# Side-chain replacements in a minibinder against a bacterial DUF86 domain-containing protein

The starting design was a 94-residue helical minibinder, modelled with its first helix lying against a bacterial DUF86 domain-containing protein.

Target sequence: MMFLSRLNMSKSPINYIRHIGEEVDFIISAMSGKTFQNLTDDLVLQKAIVRSLEIIGEATKRVDDSFRKKYPLVYWREMAGTRDRLIHDYFDIDYQVVWDIIQNDIPVLKEQVNLILKDEIGK

Starting design: DRERDRLEFQIELLLARMARSLRERSGSTDPDNPAVQLAKATPRAPDRAGDDPLRTYREIFGALERAAEAHPDDPTLRRLRDQAAELIDELARL

Structure prediction before any mutation:
């Protein structure tokens, strides 16, 4: 809650994108060399990954529509929906879907964040 | 309904993955490309009473299936198609 309040005080979409990238980098690092069984067996890892996905989802919701339209091939809707539709209740998380997102979507999100930052900061 | 919401989310992920895979294989940003059309879709407004997500998913899936016919032996597209079809059928039974 307080962390997201500090994100709300960021005035630029680029700040939200940078924060998303930080969480993506954390997920990639934390899951490096891990299996699905490692994820399901490690409560600390589960909490860290879920928290990072929550931050990604909340930061994405704060990216305004005009910025989203500049990058229409970015999967804004899916990122924004992660918290509310997958992670809503901590005790009812489907870790198979979490694993699928980590394996299939997080690397793409990393690429998308890097492209946005290169585009926007290089101006 | 949490089960319905989770299933809808999973379908949307699978359709987005299909669209991304097709875009990567075509190299196209053509506005008529189903992947570009899916990426441009506005979020469903909470107050749009009467909208049927199942019909929307079937329409998008149909367009993606037609685009995937250009790559009939692609194992990634085949897997994504089969997974999406299965979950769409599951949603229809709810």
């Amino acid at each position: 809650m307080m962390f997201l309040s500090r994100l709300n005080m960021s005035k630029s979409p680029i700040n939200y994108i940078r924060h998303i990238g930080e969480e993506v980098d954390f997920i990639i690092s934390a899951m490096s060399g891990k299996t699905f069984q490692n994820l399901t067996d490690d409560l600390v890892l589960q909490k860290a990954i879920v928290r990072s996905l929550e931050i990604i989802g909340e930061a994405t919701k704060r990216v305004d529509d005009s910025f989203r339209k500049k990058y229409p091939l970015v999967y804004w809707r899916e990122m924004a929906g992660t918290r509310d539709r997958l992670i809503h209740d901590y005790f009812d998380i489907d870790y198979q879907v979490v694993w699928d997102i980590i394996q299939n979507d997080i690397p793409v999100l990393k690429e998308q964040v890097n492209l946005i930052l290169k585009d926007e900061i290089g101006k | 309904d949490r089960e319905r919401d989770r299933l809808e989310f999973q379908i949307e992920l699978l359709l987005a993955r299909m669209a991304r895979s097709l875009r990567e294989r075509s190299g196209s940003t053509d506005p008529d490309n189903p992947a570009v059309q899916l990426a441009k879709a506005t979020p469903r407004a909470p107050d749009r009473a009467g909208d049927d997500p199942l019909r929307t998913y079937r329409e998008i899936f149909g367009a993606l299936e037609r685009a995937a016919e250009a790559h009939p032996d692609d194992p990634t597209l085949r897997r994504l198609r089969d997974q999406a079809a299965e979950l769409i059928d599951e949603l229809a039974r709810l």

Near the beginning of helix 1, binder R2 formed salt bridges with target D89 and D92, R6 with target D94, and both E8 and E12 with target R85. In the middle, F9 lay against target E78, T82, R85 and L86, Q10 against target V97, and L13 against target E78 and I101. Further along, A16 met target Y75, R17 touched target N104 and paired with D105, R20 covered target Y75 and V108, and R23 rested on target L73.

All structures and effects on binding described here were predicted computationally, not measured. Each variant was made from, and compared with, the current lead, initially the starting design.

## R23V

R23V, late in helix 1, was predicted to impair binding. Arginine had rested on target L73, whereas the valine variant could not be placed confidently. The shorter side chain may have offered too little contact in this background. The starting design remained the lead.

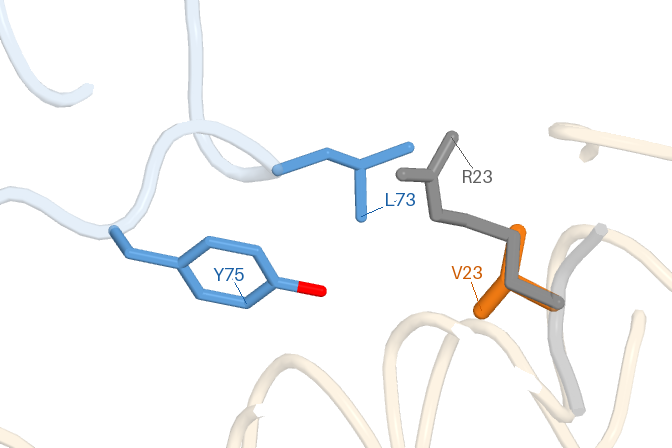
R23V overlaid on the earlier pose, with the old side chain in gray, the new one in orange and target L73 and Y75 in blue. Dashes in these pictures mark polar contacts in a single prediction; the text goes by what most predictions agree on, which may be fewer bonds.

## R6K/P46L

Together, R6K and P46L were predicted to improve binding greatly. In helix 1, K6 only grazed target D92 and D94, giving up arginine's salt bridge. In helix 2, L46 packed against target R77, where proline had made no steady contact. Binder D47 also paired with target R77 and K40 reached target P72, while F9 lost target E78. Removing proline may have steadied helix 2 as a second binding surface, although neither replacement was tested alone. Both were carried forward.

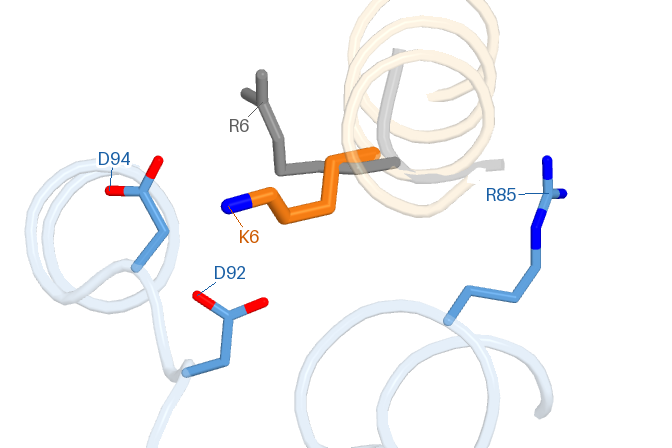
R6K beside target R85, D92 and D94.

## A19I/D47Y

A19I/D47Y was predicted to impair binding severely. In the current lead, A19 in helix 1 brushed target Y75, and D47 in helix 2 paired with target R77. The variant had no reliable pose and was dropped. Loss of the charge pair, crowding by isoleucine, or both could have been responsible.

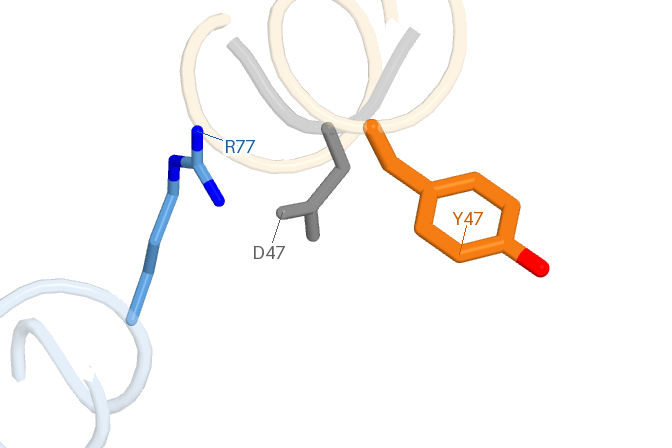
D47Y superimposed on the earlier pose, near target R77.

## A16K

With A16K, predicted binding was greatly impaired. The alanine methyl on helix 1 had fitted against target Y75 and E78, and no dependable arrangement emerged with lysine. The site probably lacked room for a long side chain, despite the nearby negative charge.

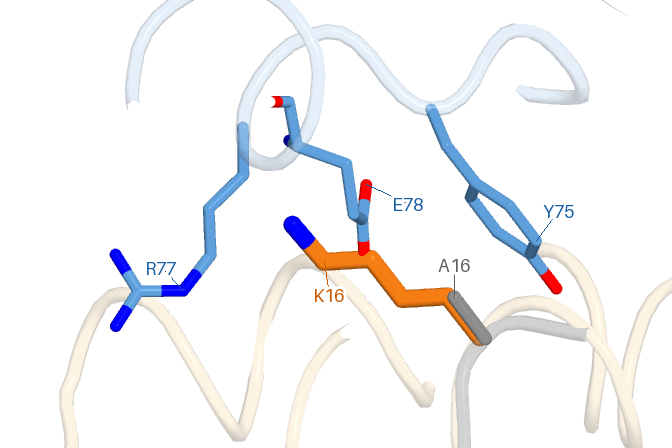
A16K laid onto the earlier pose, with target Y75, R77 and E78.

## L13A

Shortening the side chain with L13A was predicted to impair binding sharply. Leucine had packed against target E78 and I101 from the middle of helix 1, and without it the binder's placement became uncertain. Alanine was presumably too small to fill this central hydrophobic contact.

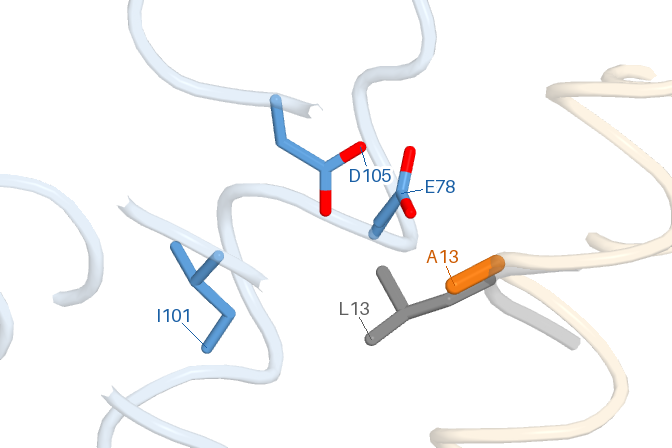
L13A facing target E78, I101 and D105.

## E8P

The helix 1 replacement E8P impaired predicted binding. Glutamate made only glancing contact with target R85 in the current lead, as did proline, so the contacts did not explain the result. Proline lacks a backbone amide hydrogen and may have destabilized the helix.

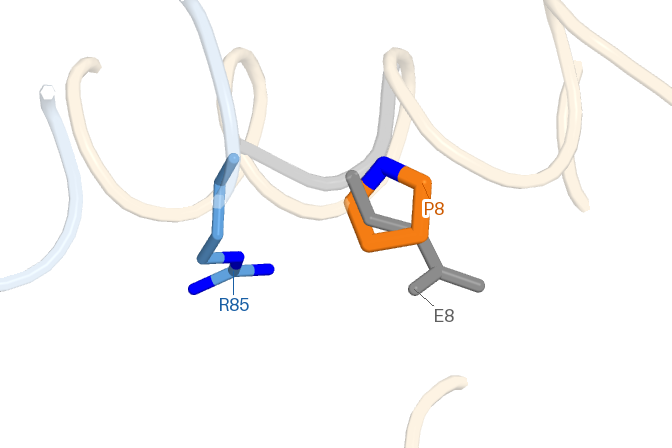
E8P next to target R85.

## R23V in the R6K/P46L background

In this background, R23V was predicted to improve binding, and the variant became the current lead. Valine lay against target L73, as arginine had. A compact hydrophobic group plausibly suited that leucine once helix 2 helped hold the binder in place. The same replacement had been unfavorable in the starting design, so its effect depended on the surrounding sequence.

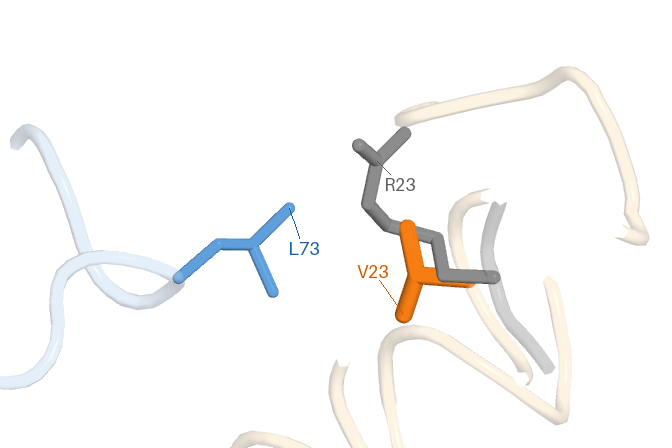
R23V beside target L73.

## R20Y/P43W

A large impairment of binding was predicted for R20Y/P43W. R20 in helix 1 had spanned target Y75 and V108, while P43 in helix 2 touched target R77. The variant yielded no trustworthy pose. Either rigid aromatic ring may have fitted poorly, but their effects could not be separated.

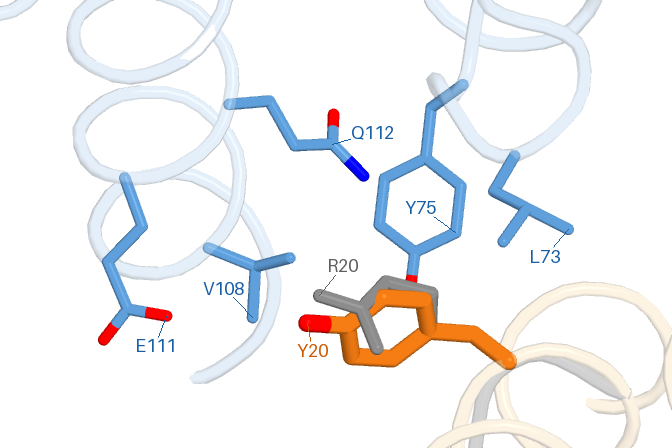
R20Y overlaid on the earlier pose, among target L73, Y75, V108, E111 and Q112.

## F9H/L46Y

Combining F9H with L46Y was predicted to impair binding heavily. F9 in helix 1 had nestled against target G81, R85 and L86, and L46 in helix 2 against target R77. The variant's position on the target was unresolved. Smaller, more polar histidine may have filled the phenylalanine site poorly, though the bulkier tyrosine could also have contributed.

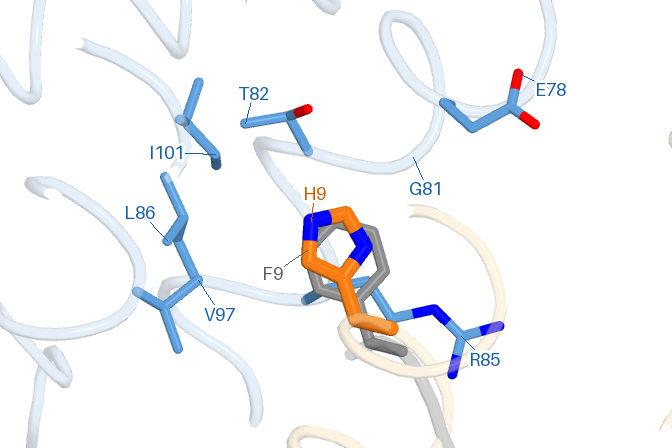
F9H among target E78, G81, T82, R85, L86, V97 and I101.

## V23I

V23I, which added one carbon on helix 1, was predicted to impair binding. Isoleucine kept valine's contact with target L73 and F9 regained target E78, but binder R44 came close to target K69. A small shift that brought these positive charges together may have outweighed any added packing.

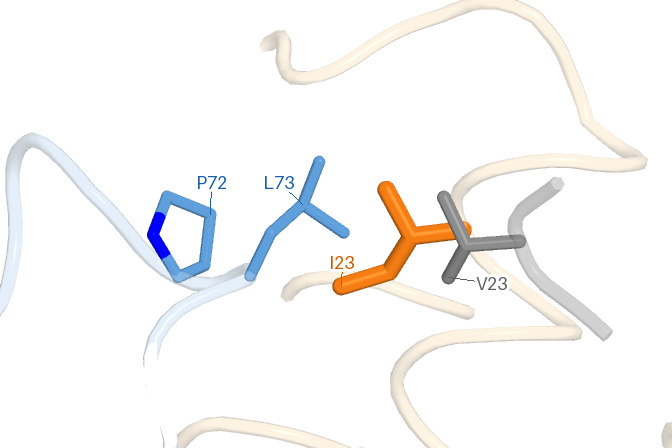
V23I near target P72 and L73.

## A16N

Predicted binding was impaired by A16N. Asparagine retained alanine's contacts with target Y75 and E78 and added a hydrogen bond to the latter. Binder E8 paired with target R85 and F9 touched target E78, but V23 lost target L73. As with lysine, extra bulk here may have disturbed the seating of helix 1, at a cost the new contacts did not repay.

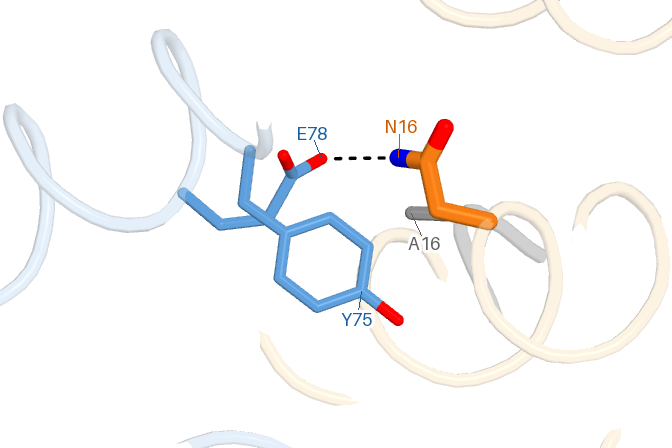
A16N facing target Y75 and E78.

## K40R

The charge-preserving replacement K40R was predicted to impair binding. Lysine in helix 2 had leaned on target P72, whereas arginine hydrogen-bonded to the backbone of target K69. Binder R2 and R17 gained contacts with target H88 and Y75, respectively. Packing against the proline ring may have been worth more than these additions.

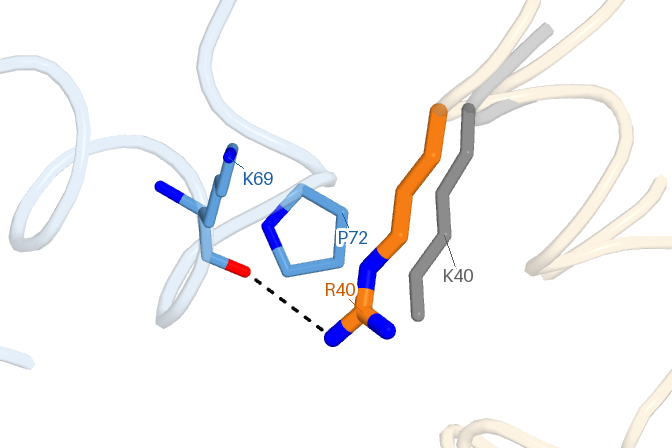
K40R with target K69 and P72.

## Q10R/L46Y

For Q10R/L46Y, the prediction was impaired binding. R10 in helix 1 still met target V97, and Y46 in helix 2 still met target R77. Binder K6 switched its salt bridge from target D94 to D92, D5 paired with target R85, and F9 touched target E78. These exchanges gave no clear cause. Because Y46 was compatible with a defined pose here, F9H became the likelier source of the larger loss in F9H/L46Y, though it was never isolated.

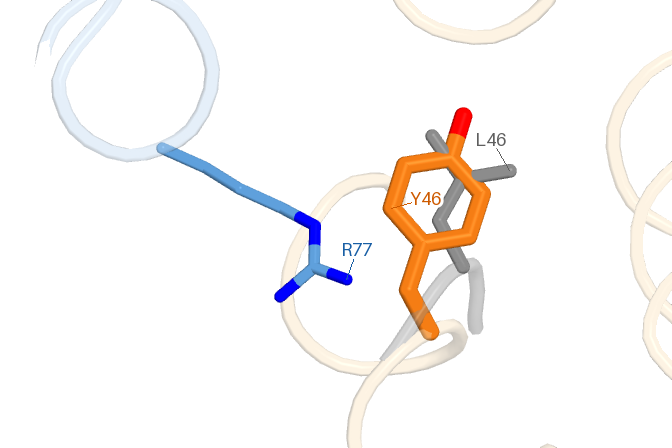
L46Y beside target R77.

## L46W/G62I

L46W/G62I was predicted to impair binding strongly. Tryptophan kept leucine's contact with target R77 and hydrogen-bonded to target E78, while F9 gained target I101. Position 62 in helix 3 had no persistent target contact before or after. The contacts did not account for the loss; tryptophan may have strained the interface, or isoleucine the binder's own fold.

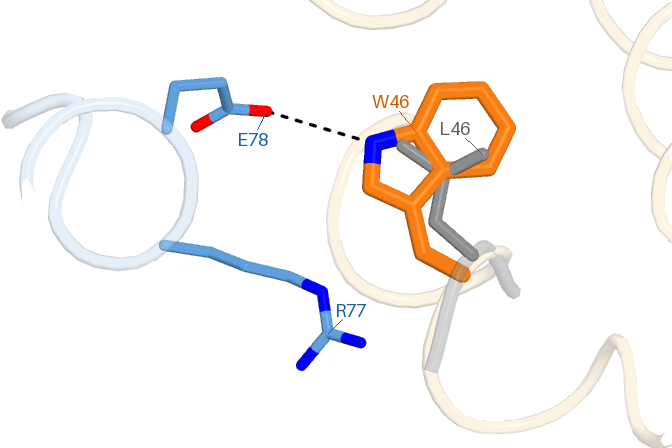
L46W near target R77 and E78.

## S21A

S21A was predicted to leave binding essentially unchanged. Neither side chain at this helix 1 position engaged the target steadily, which probably explained the tolerance. The current lead kept its serine.

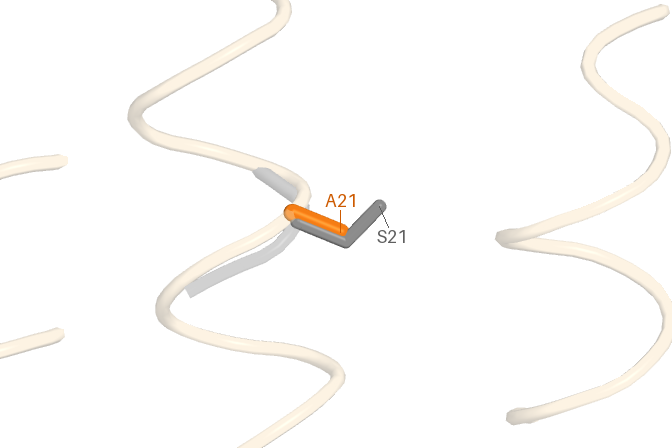
S21A, with no target residue close enough to be drawn.

## E3R/A16N

The helix 1 pair E3R/A16N was predicted to impair binding. Position 3 made no lasting target contact with either charge. N16 touched and hydrogen-bonded to target E78 but lacked alanine's packing against target Y75. The outcome resembled that of A16N alone, suggesting that asparagine was enough to explain it.

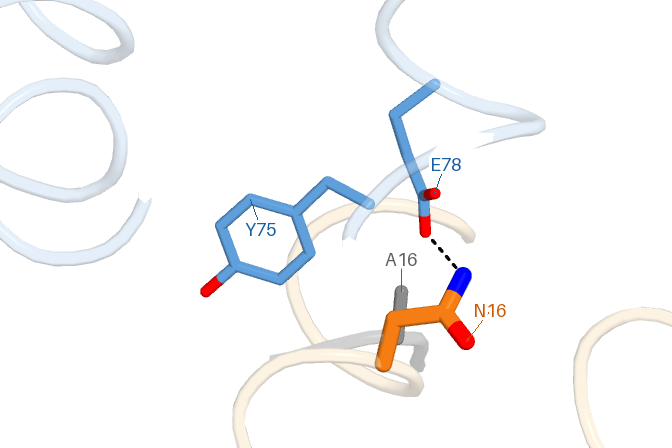
A16N alongside target Y75 and E78.

## R17M

R17M greatly impaired predicted binding. From helix 1, arginine had formed salt bridges with target D100 and D105, and the methionine variant could not be positioned reliably. Methionine is also long and flexible, so the missing positive charge was the likely cause.

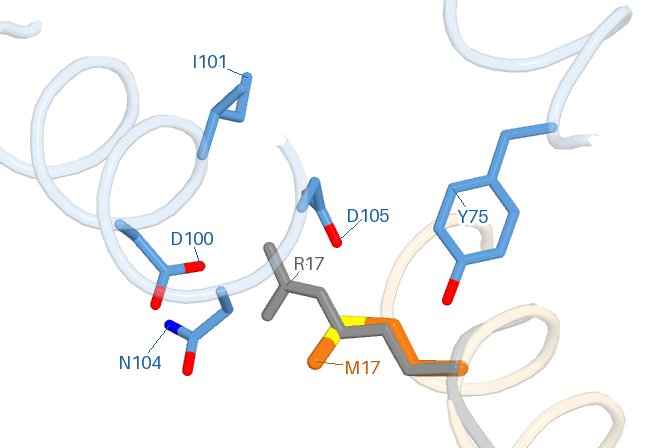
R17M laid onto the earlier pose, with target Y75, D100, I101, N104 and D105.

## R6K/R23V/P46L and the target's preferences

The best design overall carried R6K/R23V/P46L. It had a confidently modelled interface, and its replacements together were predicted to improve binding greatly over the start.

Final design: DRERDKLEFQIELLLARMARSLVERSGSTDPDNPAVQLAKATPRALDRAGDDPLRTYREIFGALERAAEAHPDDPTLRRLRDQAAELIDELARL

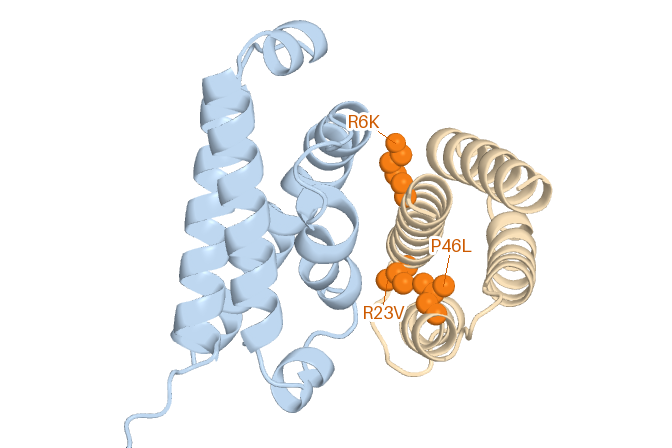
The final complex, with the target in pale blue, the binder in pale orange and the R6K/R23V/P46L side chains as orange spheres.

The predictions favored a first helix with a closely fitted hydrophobic center: leucine at 13 against target I101, a small alanine at 16 against target Y75 and E78, and probably phenylalanine at 9 against target G81, R85 and L86. Complementary charges surrounded it, most clearly R17 facing target D100 and D105. In the final model, R2 and K6 also paired with the target's acidic D89–D94 loop, E12 paired with target R77 and R85, and R20 covered target Y75 and V108.

They also favored support from helix 2, with K40 on target P72 and with P43, L46 and D47 around target R77, although these three binder positions were changed only in double replacements. With that support present, valine at 23 suited target L73 better than arginine or isoleucine.

The predictions argued against enlarging position 16, trimming 13 to alanine, neutralizing 17 or placing proline at 8, and less certainly against aromatic residues at 20, 43, 46 and 47. Added hydrogen bonds or salt bridges did not by themselves ensure better predicted binding.